# Point mutations in a nanobody modelled against a Kazal domain protein

The target was a Kazal domain protein from a Flavobacteriaceae bacterium.

Target sequence: MLVSPALLMGCTANKVIEDPCLGPAKNTPCTKEYRPVCGCDNKTYSNDCTAAAAGVKSWSPGACDEE

Starting nanobody, numbered sequentially like the target: QVQLVESGGGLVQAGGSLRLSCAVSGRTRGIYLMGWFRQAPGKEREFVATIFWGTGTTLYADSVKGRFTISRDTAKNMVFLQMNSLKIEDTALYYCAVAPATGRYVEITVSTYRYWGQGTQVTVSS

Co-folded model of the target and the binder:
């Protein structure tokens, strides 16, 4: 059992959670057509099919914004 | 590239309520997490509440569960913190913060959030 990291630097409680945007990946065949979408995980996918195959639950049209 | 402006702070009696607002401007398609943190004098900045922008999923610090509610308006690029049943211990400078995308697992800590507002003061009196 690990020593609590909260005692070391006064940083985070060990609050790590799985991104609720992501479900299980699927083996969906997709076209290679490039019509990008920005997933709720803030990643650009080549098209809606590829986002869905990666397990992304929702997206918007167009590539994600650059930082 | 993203600017955050908090509002809604003030002086309130213990047991009272306040509603904080945070408006986000700039390149807002990169919003992944929005959250509220607070810092009392002499203490480290601590997590209060956060919301996943895409899914609306919320997470709260144990000290505020059942009293505070985070919500969002995606059309206006705003996040809100409804604070009920306020306690003297809630006195702090409250910061709105934004994080860009991460991987499948997310750590909820100060270093995860890239852009920060100047803060709005909440003072709870007895």

All structures and binding effects were computed rather than measured, and would need experimental confirmation.

## Trial 1: T102S

The predicted effect of T102S on binding was positive. In CDR3, T102 had only grazed target D41, whereas S102 hydrogen-bonded through its backbone to target K43. Removing the methyl group may have let the loop settle closer. This variant became the parent sequence.

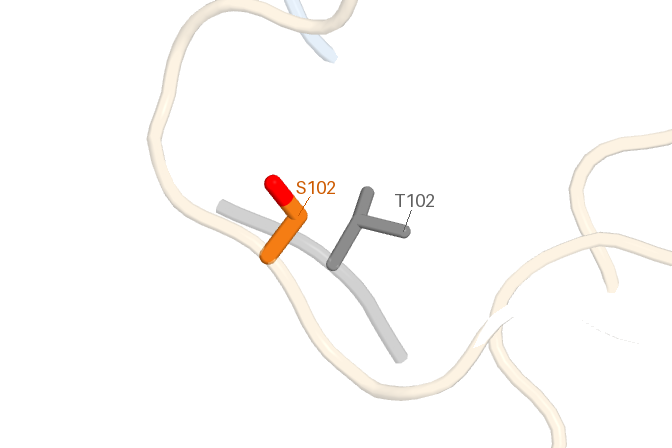
T102S, with no target residue near enough to draw; close-ups show old side chains in gray, new ones in orange and target residues in blue. Each close-up shows one of several predicted models, with close polar atoms joined by dashes; the text counts only contacts that most of the models share.

## Trial 2: I108W

Predicted binding for I108W seemed weaker than for the parent sequence. I108, in CDR3, had formed a backbone-to-backbone hydrogen bond with target K15. The variant could not be placed reliably, perhaps because the bulky indole disturbed that pairing.

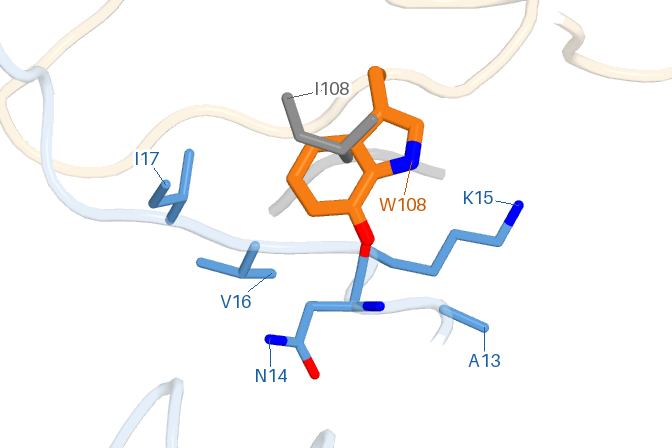
I108W with target residues A13 to I17.

## Trial 3: R29Y

With R29Y, the modelled hold on the target was looser. In this parent, R29 of CDR1 lightly touched target D65 and E67, while Y29 packed against E66. The ring apparently suited this acidic tail poorly, despite the added packing.

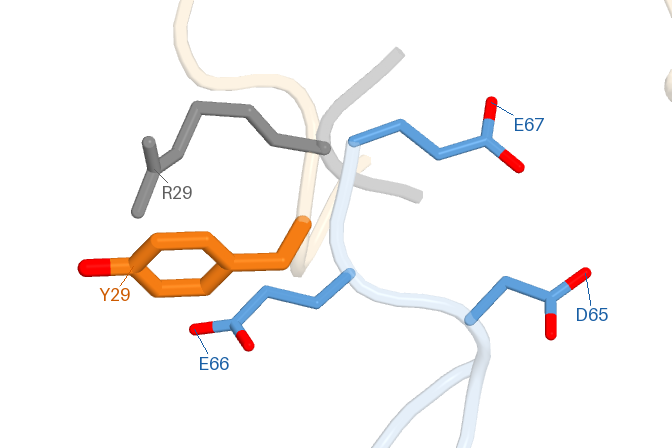
R29Y with target D65, E66 and E67.

## Trial 4: T28V

Modelling T28V appeared to leave binding about the same. T28, in CDR1, had brushed target D65, E66 and E67, and V28 still brushed the latter two, suggesting that the hydroxyl contributed little. The mutation was not retained.

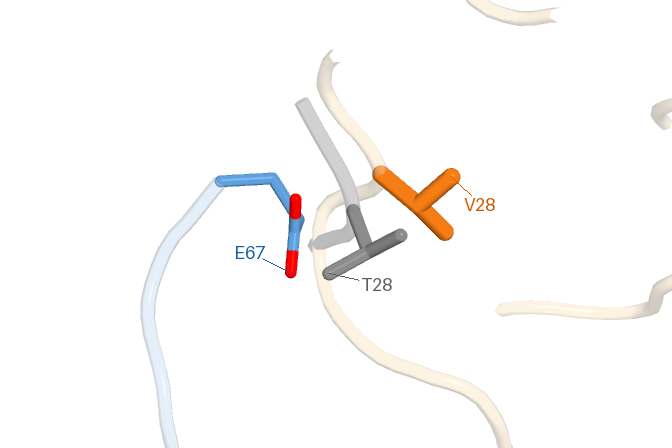
T28V with target E67.

## Trial 5: Y32N

The computed effect of Y32N was roughly neutral. Y32, in CDR1, had hydrogen-bonded to target D19 and packed on D19 and D41. N32 kept that bond, added one to the D41 backbone and packed on D41 and N42. Binder D62 gained a salt bridge to target K15, while binder R104 lost packing on E18, so gains and losses may have cancelled. The parent sequence was kept.

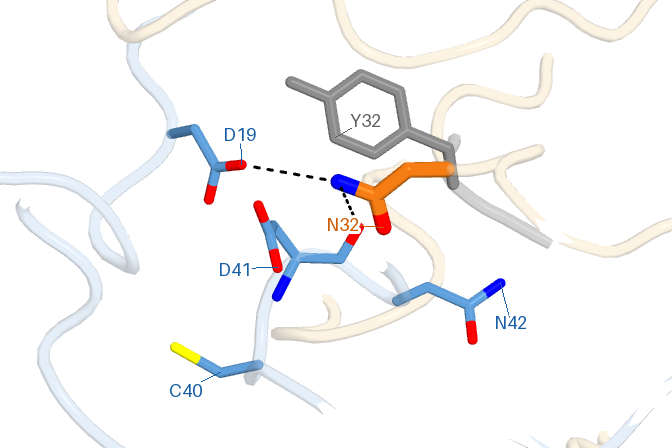
Y32N with target D19, C40, D41 and N42.

## Trial 6: F52Y

Binding strength for F52Y was predicted to be lower than for the parent sequence. F52, in CDR2, had packed against target I17, D19 and P20. Tyrosine left the binding mode uncertain, possibly because its hydroxyl fitted badly against this partly hydrophobic patch.

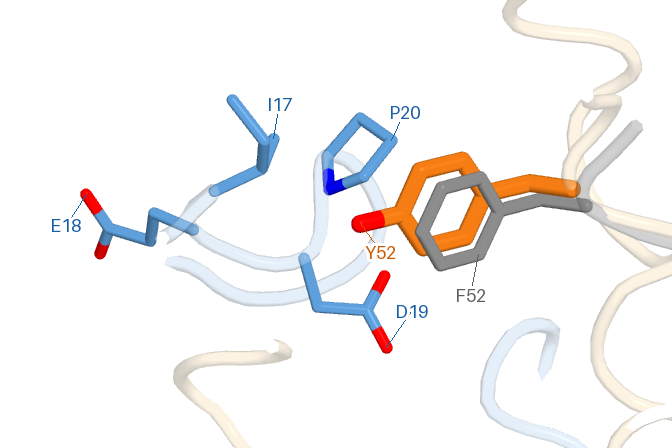
F52Y with target I17, E18, D19 and P20.

## Trial 7: Y32F

Y32F gave a much tighter predicted hold. F32 gave up the hydrogen bond to target D19 but packed on D19, D41 and N42. Backbone hydrogen bonds also appeared from binder R29 to target D65 and from binder P100 to target N42. Since tyrosine and asparagine both bonded to D19 and fared less well, nonpolar packing probably mattered more here. This variant became the parent sequence.

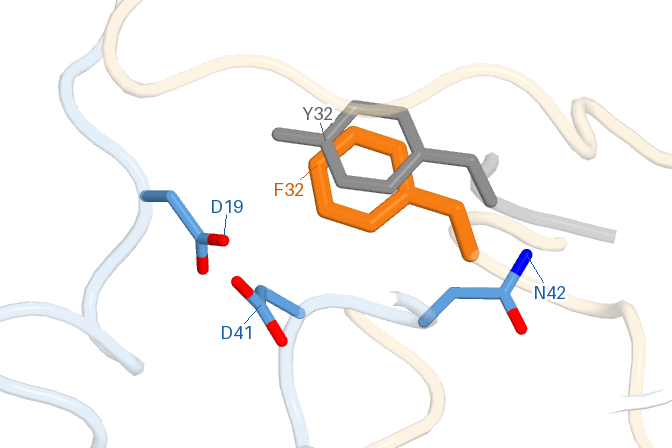
Y32F with target D19, D41 and N42.

## Trial 8: R29I

Modelling R29I appeared to enhance binding. In the new parent, R29 had hydrogen-bonded to target S60, the backbone of P61 to A63, and D65. I29 merely skimmed D65 to E67, but CDR1 rearranged its contacts. Binder R27 bonded to the backbone of target E67, T28 packed on D65, and G30 exchanged its bond to N42 for a backbone pairing with E66. A compact aliphatic residue may have allowed a fit that arginine and tyrosine did not. R29I was carried forward.

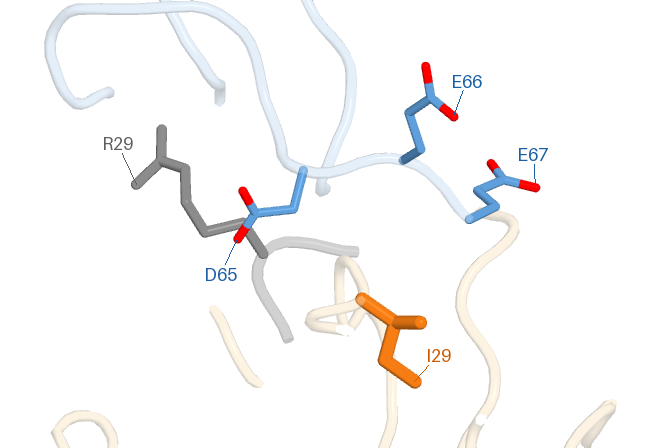
R29I with target D65, E66 and E67, the previous binder superposed on the new pose.

## Trial 9: R104D

The predicted effect of R104D was strongly negative. R104, in CDR3, had formed a salt bridge with target E18, packed on E18 and L22, and hydrogen-bonded to the backbones of D19 and G23. No dependable complex emerged with aspartate, which is shorter and would be expected to repel E18.

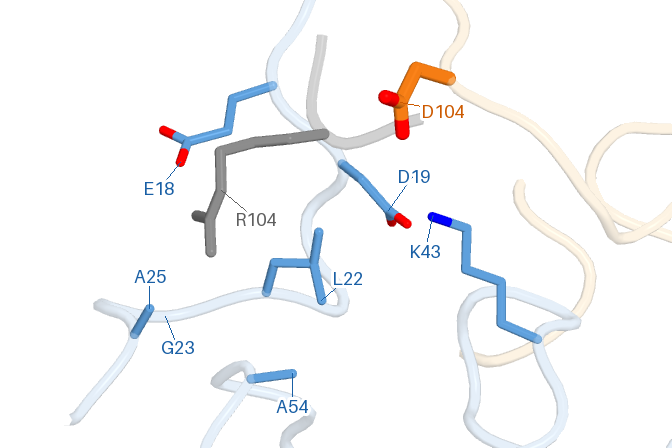
R104D superposed on the parent pose, with target E18, D19, L22 and G23 among the residues drawn.

## Trial 10: Y105F

Computed binding for Y105F seemed far weaker than for the parent sequence. Both rings at this CDR3 position packed on target E18, although binder V106 lost its packing on target I17. The hydroxyl had no evident target partner, so the contacts did not explain the size of the loss.

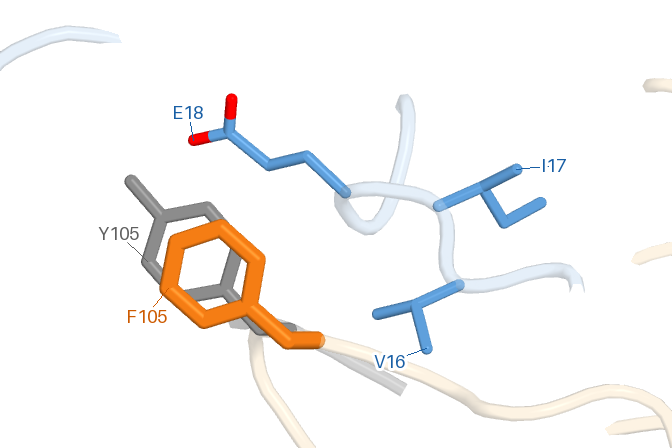
Y105F with target V16, I17 and E18.

## Trial 11: F52L

With F52L, the modelled hold was much looser, and the nanobody's position became uncertain. Leucine is hydrophobic, but it probably could not reproduce the flat face that F52 presented to target I17, D19 and P20.

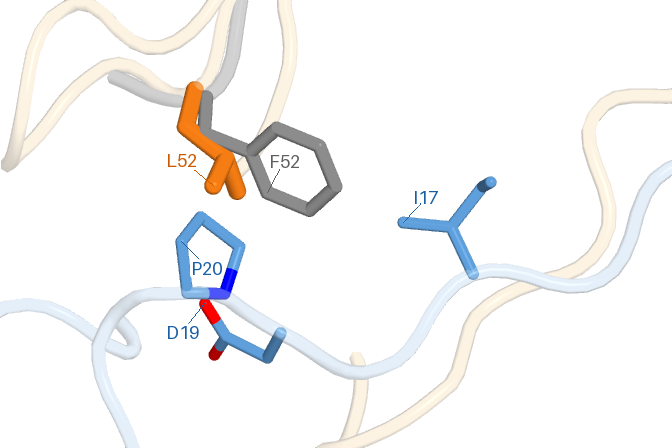
F52L superposed on the parent pose, with target I17, D19 and P20.

## Trial 12: F52A

Modelling F52A appeared to impair binding severely, again without a reliable complex. Alanine would leave most of the space against target I17, D19 and P20 empty. Together with tyrosine and leucine, this suggested that the site favored an unsubstituted aromatic ring.

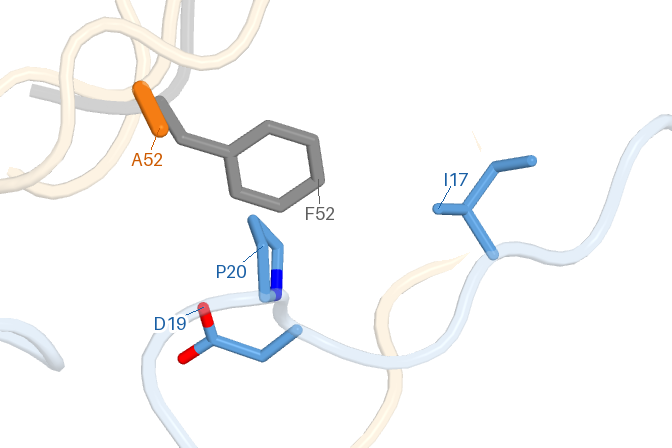
F52A superposed on the parent pose, with target I17, D19 and P20.

## Trial 13: R27Y

The computed effect of R27Y was strongly negative. R27, in CDR1, had hydrogen-bonded to the backbone of target E67, whereas Y27 made no persistent contact. The pairing of binder G30 with target E66 and the packing of binder V106 on target I17 also disappeared. The long, positive side chain may have helped secure the acidic tail.

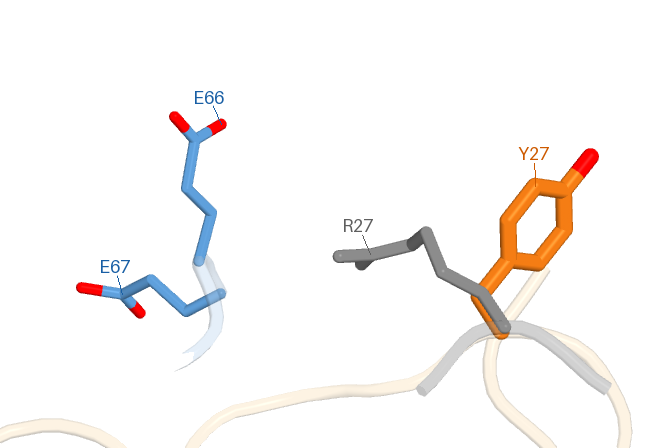
R27Y with target E66 and E67.

## Trial 14: S102E

Predicted binding for S102E was far below that of the parent sequence. In this parent, S102 hydrogen-bonded to the backbone of target D41. The glutamate variant could not be positioned with confidence. Its size and negative charge near D41 were plausible causes, consistent with serine also outperforming the larger threonine.

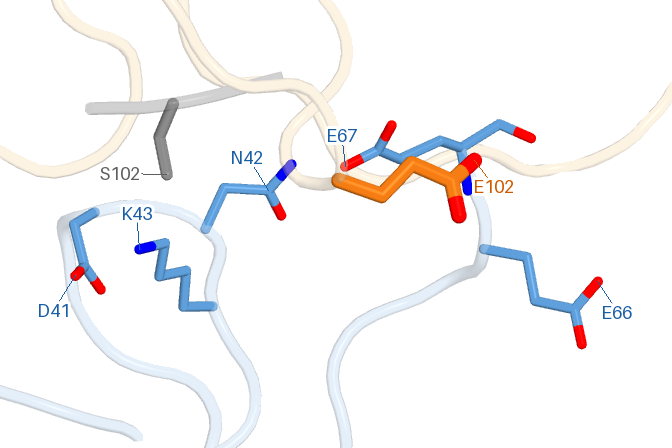
S102E superposed on the parent pose, with target D41, N42, K43, E66 and E67.

## Trial 15: G54N

G54N gave a much looser predicted hold. G54, in CDR2, had scarcely reached target C40, whereas N54 packed on it and bonded to its backbone. Binder Y60 also gained a backbone bond to target K15, but binder T55 lost packing on C40 and V106 on I17. The added side chain may have displaced more useful contacts or strained a turn suited to glycine.

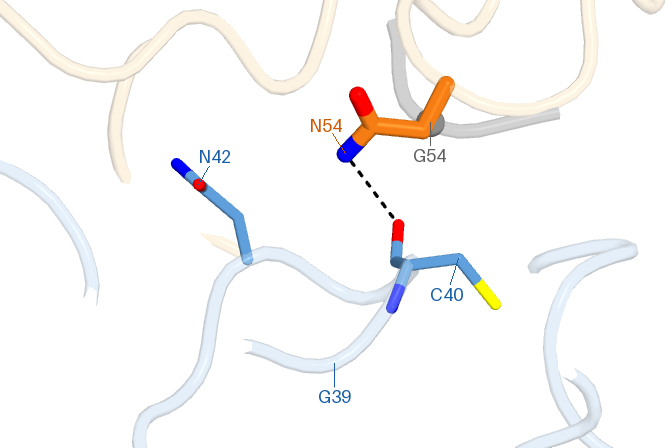
G54N with target G39, C40 and N42.

## Trial 16: I31Q

Modelling I31Q appeared to weaken binding greatly and yielded no trustworthy arrangement. I31, in CDR1, had made only glancing contact with target N42, which did not account for the result. It may instead have supported the shape of the loop.

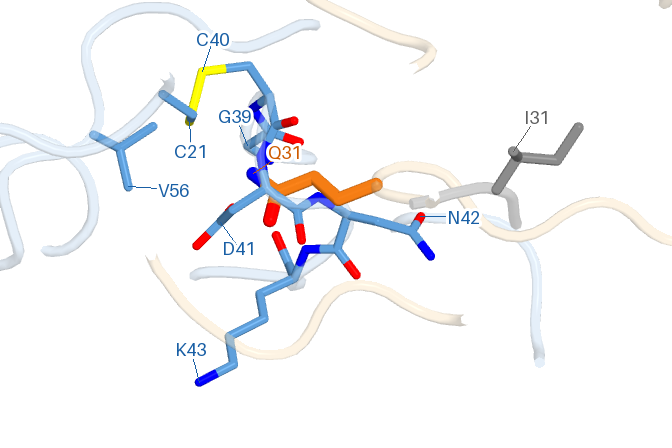
I31Q superposed on the parent pose, with target C21 and G39 to K43 among the residues drawn.

## Trial 17: R104F

The predicted effect of R104F was strongly negative, and the binding mode was unresolved. Phenylalanine offered bulk but could not replace arginine's salt bridge to target E18 or donate a side-chain hydrogen bond. With aspartate also disfavored, the site seemed to need both reach and positive charge.

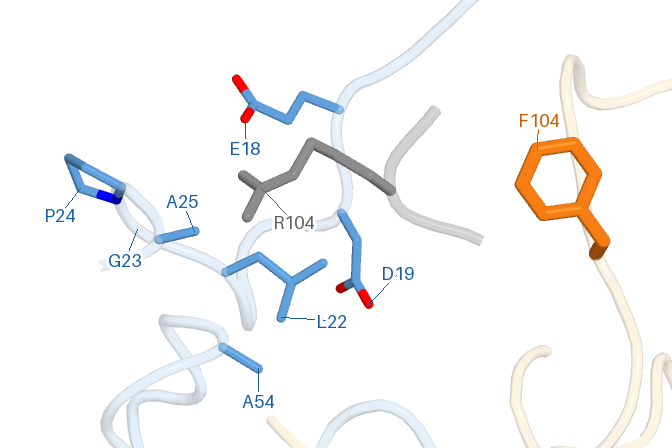
R104F superposed on the parent pose, with target E18, D19, L22 and G23 among the residues drawn.

## Trial 18: L59E

Computed binding for L59E seemed much weaker than for the parent sequence. L59, in CDR2, had packed on target I17. Glutamate produced no well-defined complex, plausibly because it put a charge against that hydrophobic side chain.

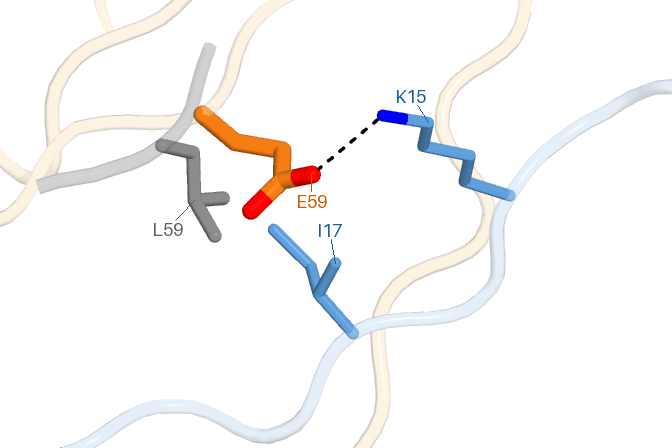
L59E with target K15 and I17.

## Trial 19: A101P

With A101P, the modelled hold was far looser, and no convincing placement was found. A101, in CDR3, had only grazed target E67. Proline may have distorted the backbone between binder P100 and S102, which hydrogen-bonded to target N42 and D41, respectively.

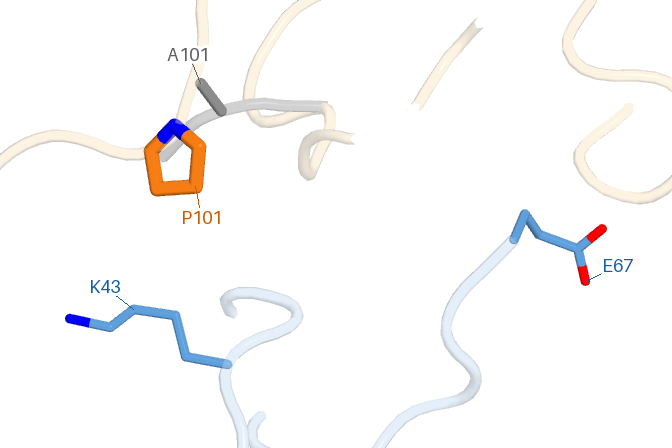
A101P with target K43 and E67.

## Final design and the target's preferences

The best design combined T102S, Y32F and R29I. It had a confidently modelled interface and was predicted to bind far better than the starting nanobody.

Final sequence: QVQLVESGGGLVQAGGSLRLSCAVSGRTIGIFLMGWFRQAPGKEREFVATIFWGTGTTLYADSVKGRFTISRDTAKNMVFLQMNSLKIEDTALYYCAVAPASGRYVEITVSTYRYWGQGTQVTVSS

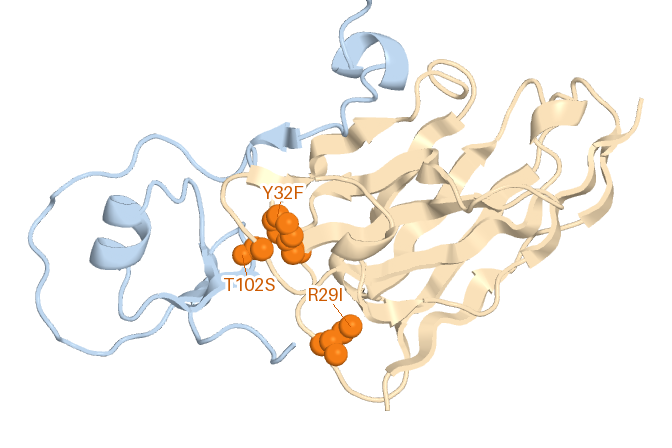
The final complex, with the target in pale blue, the binder in pale orange and side chains that differ from the start as orange spheres.

The predictions favored a CDR3 running along target K15 to D19, paired backbone to backbone through binder I108, V106 and R104. They preferred arginine at 104, facing target E18, tyrosine at 105 and a small serine at 102 beside target D41. Phenylalanine was favored at binder 52, against target I17, D19 and P20, and at 32, against D19 and D41, with hydrophobic L59 also covering I17. Along the target's acidic tail, they favored arginine at binder 27 and isoleucine at 29, while 28 accepted threonine or valine.

The models disfavored acidic residues at binder 59, 102 and 104, added bulk at 54 and 108, tyrosine at 27 and 29, glutamine at 31, proline at 101 and every replacement tried for F52. Extra hydrogen bonds from a mutated residue did not reliably improve predicted binding, and the fit of the surrounding loop appeared to matter more.